The target was a RICIN domain-containing protein from Micromonosporaceae.

Target sequence: MGSGRCVDVPGFSTTSGTQLDLWDCNGGGNQSWNWAANKQVQIYGTKCMTVGGTGTTAGDPVVIADCTGAAAQQWDLNADQTVTSVANPALCLDASGGGTGNGTAVDVWYCNGGTHQAWTRG

Starting minibinder sequence: MLKISLKELKNALETGEWEELLKDISFEEFVRYLESRGVPVSIKENENVKAVIFSLDKETVGIISFHNENGKSRKEAVLISKEEYLRR

Predicted starting complex, target first:
Amino acid sequence: MGSGRCVDVPGFSTTSGTQLDLWDCNGGGNQSWNWAANKQVQIYGTKCMTVGGTGTTAGDPVVIADCTGAAAQQWDLNADQTVTSVANPALCLDASGGGTGNGTAVDVWYCNGGTHQAWTRG
Amino acid sequence: MLKISLKELKNALETGEWEELLKDISFEEFVRYLESRGVPVSIKENENVKAVIFSLDKETVGIISFHNENGKSRKEAVLISKEEYLRR
């Protein structure tokens, strides 16, 4: 759950590779993330929040994908409210381009202390 | 012990020569080098990767990641403008 808006799977998509966005928090199943014990962040019981593209590069989209246990699907929620990728801890879960509106794409970007990289768990 | 100037480090990062320059330098040695030169650092790490994010100068940020996985080590380096680093 982000501040004011939530990480959202657009259109309730179940398709692997669907990039996540920000959307008004509405309690829907497409915003109901489960923080699992192996650092996975799961949705629909079967899909994992995943660094897409190369899996390790700033600007890579954050997508849903089948859970495999790969480091690109492992995240740390840190005390400073950042969510860092286990594959590359210099990369933070990021609202693209500093956007705050509905439909803003979620990617990874270098951790820079910005509010678009501050997240809370609901 | 790394004894180069920050200007030499920046040039090495720009040209790709950093890999040879830093090949025997540990994470701890690199952080000490930056700190001895008054360079602000931010550290992001987990059990396999230690990343140092540092302000090389007023307009430039460097990021060097020290990977150590199953006894294998490697480094990655990025040089990015401060403007781009701070974009959201």

All structures and mutation effects described here came from computational prediction, and none was measured.

The first step modeled R87V, which appeared to impair binding to the target. In the starting design, the binder's loop residue Arg87 lay against the target's Trp109. Valine lost that contact and only grazed the target's Gly97 and Gly98, although the binder's Ile80 now reached Trp109. A long arginine side chain can rest along an indole ring, and valine was probably too short to do the same. The starting design remained the reference, the design on which the next mutation was made.

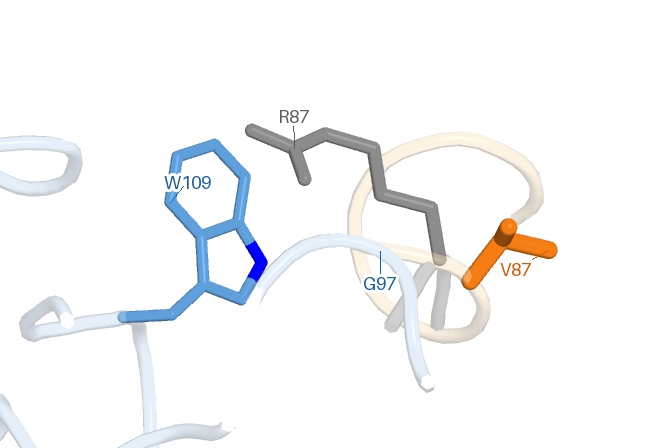
R87V near the target's Gly97 and Trp109, with the old side chain in gray, the new one in orange and target residues in blue. Each close-up shows one of several predicted models, with close polar atoms joined by dashes; some don't hold up in repeat predictions, and the text doesn't count them.

For Y85F, the prediction was that binding went up. On the binder's fourth helix, Tyr85 had nestled against the target's Tyr110, Cys111 and Asn112, with backbone hydrogen bonds to Trp109 and Asn112. Phenylalanine kept all of these and gave up only the hydroxyl's bond to the Cys111 backbone. Elsewhere, the binder's Lys44 gained a hydrogen bond to the target's Thr82. The ring seemed to be the useful part, while the hydroxyl may not have repaid the cost of shedding its water. Y85F was carried forward in the new reference.

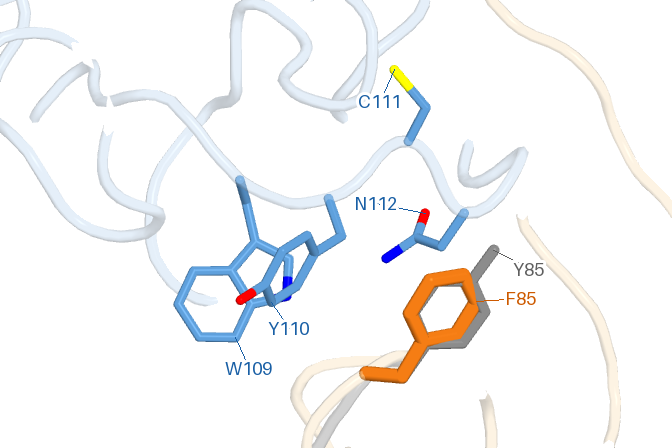
Y85F beside the target's Trp109, Tyr110, Cys111 and Asn112.

With A51G+I63V, the binder was expected to hold the target about as strongly as before. Glycine removed the contact between Ala51, on the binder's second strand, and the target's Ala90, while Val63 on the third strand still met the target's Tyr110. The binder's Ile53 settled against the target's Ala90 and Cys111, and binder Ser65 formed a hydrogen bond to target Asn88. These gains may have offset the trimming of two side chains. Neither mutation was kept.

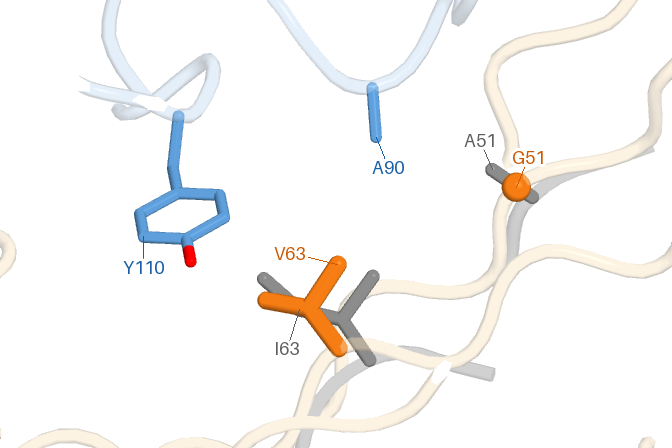
A51G+I63V with the target's Ala90 and Tyr110.

Modeling E19K+K44R suggested that binding was essentially unaffected. Position 19, on the binder's second helix, had no lasting contact with the target with either charge. On the first strand, Arg44 preserved lysine's salt bridge to the target's Asp80, its hydrogen bond to Thr82 and its packing against Pro89 and Cys111. It also reached the target's Ala90, which the binder's Ala51 no longer touched. Either long, positive side chain seemed to serve here, and the reference stayed as it was.

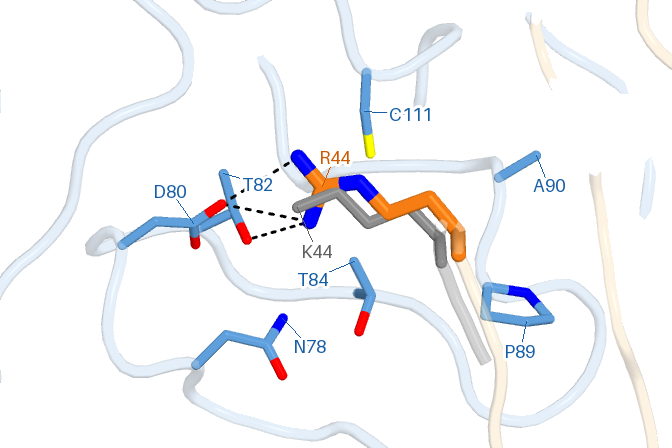
K44R among the target's Asp80, Thr82, Pro89, Ala90 and Cys111.

The computed call for I53L+S65N was a rise in binding. On the binder's second strand, Ile53 had only brushed the target's Cys111, whereas leucine packed against Ala90. On the third strand, Ser65 had hardly reached the target's Asn88, whereas the longer asparagine formed a hydrogen bond with it. The binder's Lys44 and Ala51 also gained contacts with the target's Thr84 and Pro89, respectively. Both mutations plausibly improved the fit to the same target loop, but this step could not divide the credit. Both joined Y85F in the reference.

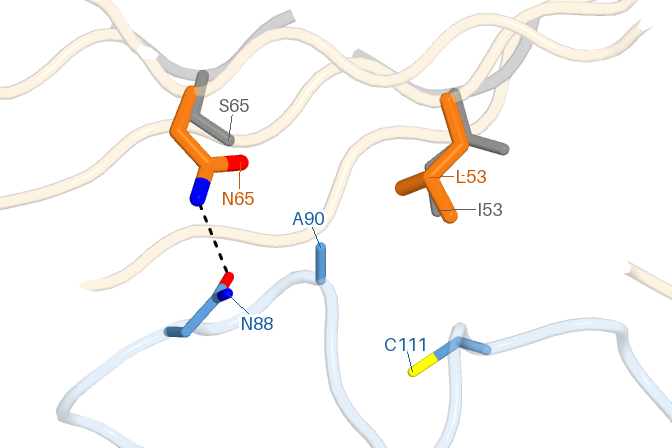
I53L+S65N facing the target's Asn88, Ala90 and Cys111.

Once given L53G, the binder was predicted to bind less strongly. Its Leu53 had covered the target's Ala90, and glycine made no stable contact in its place. No other contact changed, which suggested that this small hydrophobic patch was worth covering, although glycine can also destabilize a strand. The reference kept leucine.

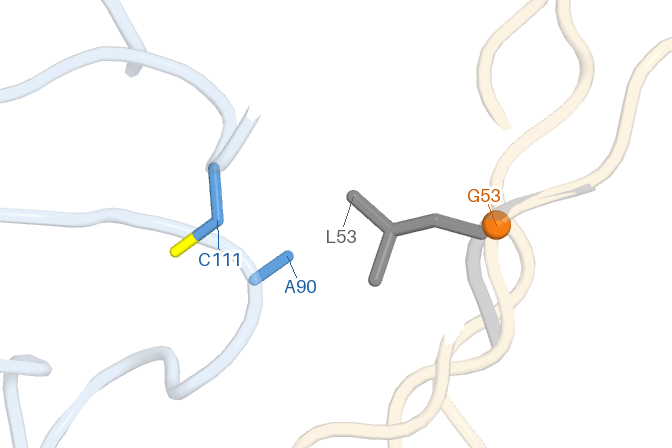
L53G next to the target's Ala90 and Cys111.

The next step modeled A51I, and it appeared to impair binding severely. Like alanine, isoleucine touched the target's Pro89 and Ala90, but the surrounding contacts suffered. The binder's Lys44 left the target's Thr84, binder Leu53 left target Ala90, and binder Asn65 lost its hydrogen bond to target Asn88. A bulky, branched side chain probably propped the sheet away from the target loop where a methyl group had let it sit close. The mutation was discarded.

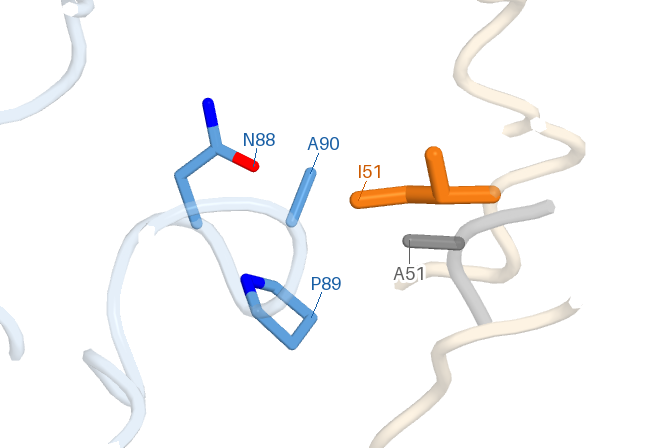
A51I against the target's Asn88, Pro89 and Ala90.

For S26T+E84Q, predicted binding was flat. The binder's loop position 26 made no persistent contact as either serine or threonine. On the fourth helix, Glu84 had leaned on the target's Trp109, and Gln84 made a backbone hydrogen bond to that residue instead. The negative charge at position 84 therefore seemed dispensable, but the pair offered no clear advantage and was not carried forward.

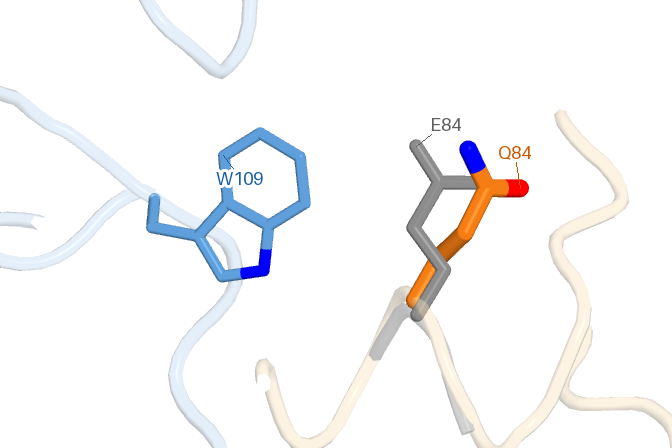
E84Q alongside the target's Trp109.

Carrying V49R+E84S, the binder was expected to bind far less strongly. In the reference, the binder's Val49, on the second strand, rested on the target's Pro89, and its Glu84 on the target's Trp109. The variant could not be placed reliably on the target, so its contacts could not explain the result. A large charged residue beside the proline might have been disruptive, as might a shorter side chain beside the tryptophan. The reference was unchanged.

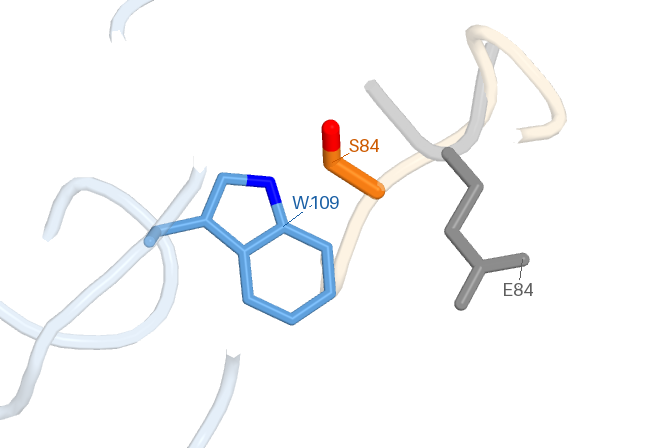
E84S near the target's Trp109, with the variant laid onto the reference's pose.

When K44E+L86G was modeled, binding appeared to weaken greatly. The binder's Glu44 put a negative charge near the target's Asp80, where lysine had formed a salt bridge, and of lysine's other contacts it kept only Pro89. Binder position 86 scarcely touched the target's Asn112 before or after, but the neighboring Phe85 lost its packing on target Cys111. Charge repulsion was a likely cause, though glycine may also have loosened the fourth helix. Both mutations were dropped.

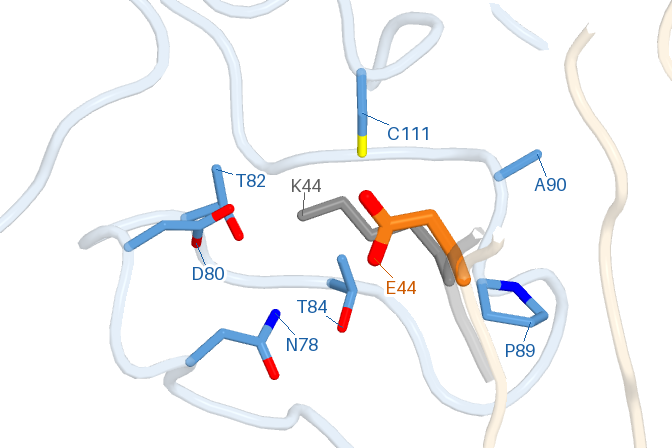
K44E among the target's Asp80, Thr82, Thr84, Pro89 and Cys111.

The prediction for A51M was that binding went down. Methionine maintained contact with the target's Pro89 and Ala90, but the binder's Leu53 came off Ala90. The binder's Lys44 lost its hold on the target's Thr82 and Cys111 and picked up Asn78. As with isoleucine, extra bulk seemed to disturb the neighbors, and methionine's flexibility may explain why the penalty was smaller. Ala51 stayed in the reference.

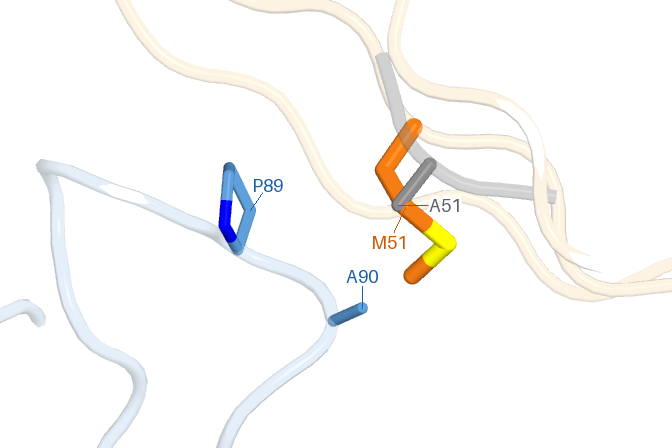
A51M beside the target's Pro89 and Ala90.

With L53V+R87L, the binder was predicted to hold the target much more weakly. The shorter Val53 no longer reached the target's Ala90, and Leu87 made no regular contact, although the binder's Arg87 had by now only been skimming target Gly97. Binder Lys44 also lost the target's Thr82 and Thr84, and binder Phe85 lost Cys111. The result agreed with the earlier single mutations at both positions, so either change could have contributed. Neither was retained.

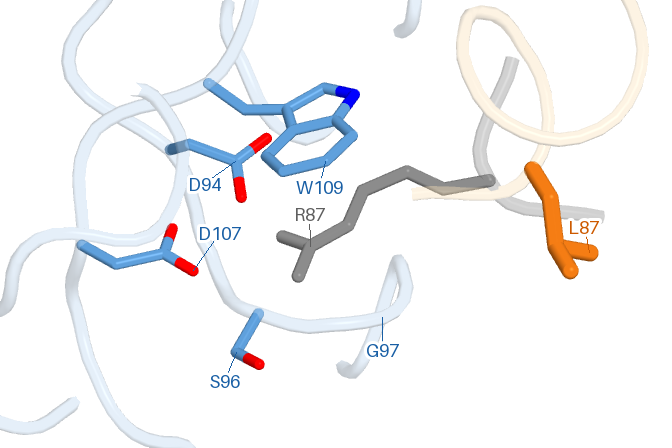
R87L near the target's Asp94, Ser96, Gly97, Asp107 and Trp109.

Modeled on its own, N65H appeared to damage binding badly. Histidine still formed a hydrogen bond to the target's Asn88. However, the binder's Ala51 parted from target Pro89, and its Lys44 exchanged the target's Thr82 and Thr84 for Ala90. A hydrogen bond at position 65 was evidently not enough, and the larger ring may have made it only by shifting the sheet. The reference kept Asn65.

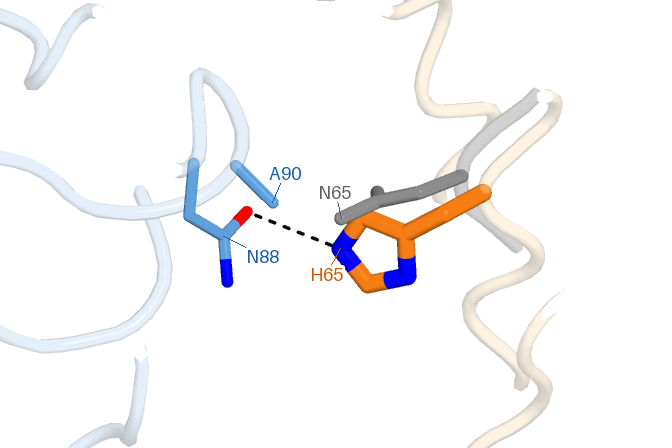
N65H facing the target's Asn88 and Ala90.

For N65A+R87E, the computed call was a fall in binding. Alanine could not supply the hydrogen bond to the target's Asn88, and the binder's Glu87 only grazed target Gly97 and Gly98. Binder Lys44 again lost the target's Thr82 and Thr84, and binder Ala51 lost Pro89, while binder Ile80 gained Trp109. The missing hydrogen bond was a plausible cause, but its effect could not be separated from that of the charge reversal. The pair was set aside.

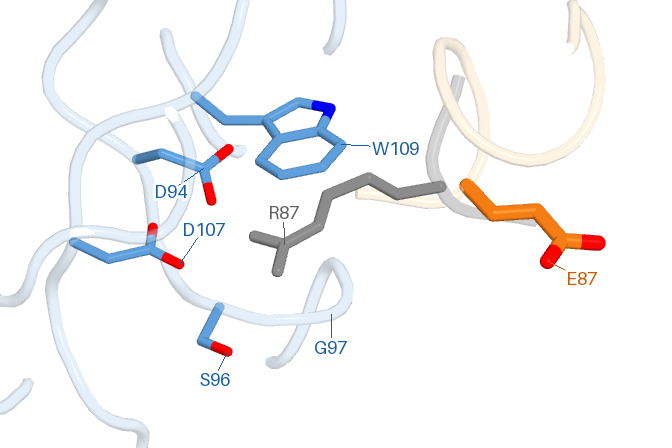
R87E with the target's Asp94, Ser96, Gly97, Asp107 and Trp109.

After K44R+N65P, the binder was expected to bind far less tightly. Its Arg44 kept the bonds to the target's Asp80 and Thr82, but its Pro65 made only glancing contact with Asn88. The binder's Ala51 and Phe85 lost the target's Pro89 and Cys111, respectively. Since arginine had been tolerated earlier, proline was the likelier cause: it has no side-chain amide to offer and lacks the backbone hydrogen that helps strands pair. The reference did not change.

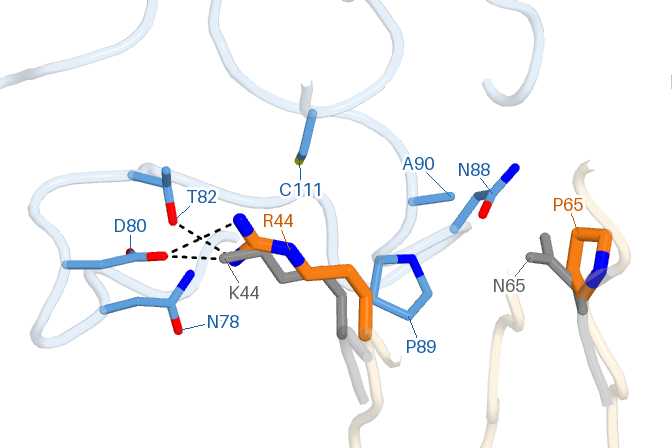
K44R+N65P among the target's Asp80, Thr82, Asn88, Pro89 and Ala90.

The model of N65Y+F85S pointed to a large loss of binding. The binder's Tyr65 hydrogen-bonded to the target's Asn88 and packed against it and Ala90. Binder Ile63 also gained Ala90, while binder Ala51 lost target Pro89. Serine at position 85 retained only the backbone hydrogen bond to the target's Asn112, giving up the one to Trp109 and all of the ring's packing. Both the missing ring and crowding at position 65 could have contributed, and neither mutation was adopted.

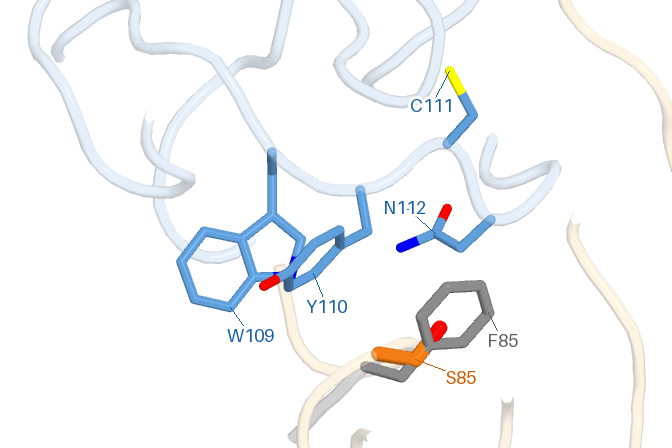
F85S beside the target's Trp109, Tyr110, Cys111 and Asn112.

The best design overall carried I53L+S65N+Y85F. It had a confidently modeled interface and was predicted to bind far better than the starting design.

Final sequence: MLKISLKELKNALETGEWEELLKDISFEEFVRYLESRGVPVSIKENENVKAVLFSLDKETVGIINFHNENGKSRKEAVLISKEEFLRR

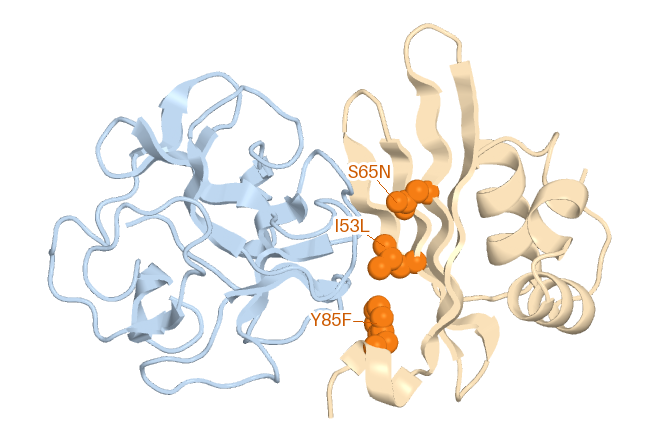
The whole final complex, with the target in pale blue, the binder in pale orange and the side chains changed by I53L+S65N+Y85F as orange spheres.

The predictions favored a binder whose sheet fitted closely against the target's loop from Asn88 to Ala90. On the binder, this meant a small residue at position 51, leucine at 53 to reach target Ala90, and asparagine at 65 to bond with target Asn88. They also favored a long, positive side chain at binder position 44, opposite the target's Asp80 and Thr82, and phenylalanine at 85 against the target's Tyr110, Cys111 and Asn112. Completing the interface were the binder's Val49 on target Pro89, its Ile63 and Ile80 on target Tyr110, its Glu84 on target Trp109, and its Asn46 bonded to the backbone of target Val86.

Single mutations argued against bulk at binder position 51, glycine at 53, histidine at 65 and valine at 87. Paired mutations cast less specific doubt on a negative charge at 44, arginine at 49, proline or tyrosine at 65 and loss of the ring at 85. Keeping a residue's own contacts was often insufficient, and the predictions generally favored side chains that also left their neighbors' contacts in place.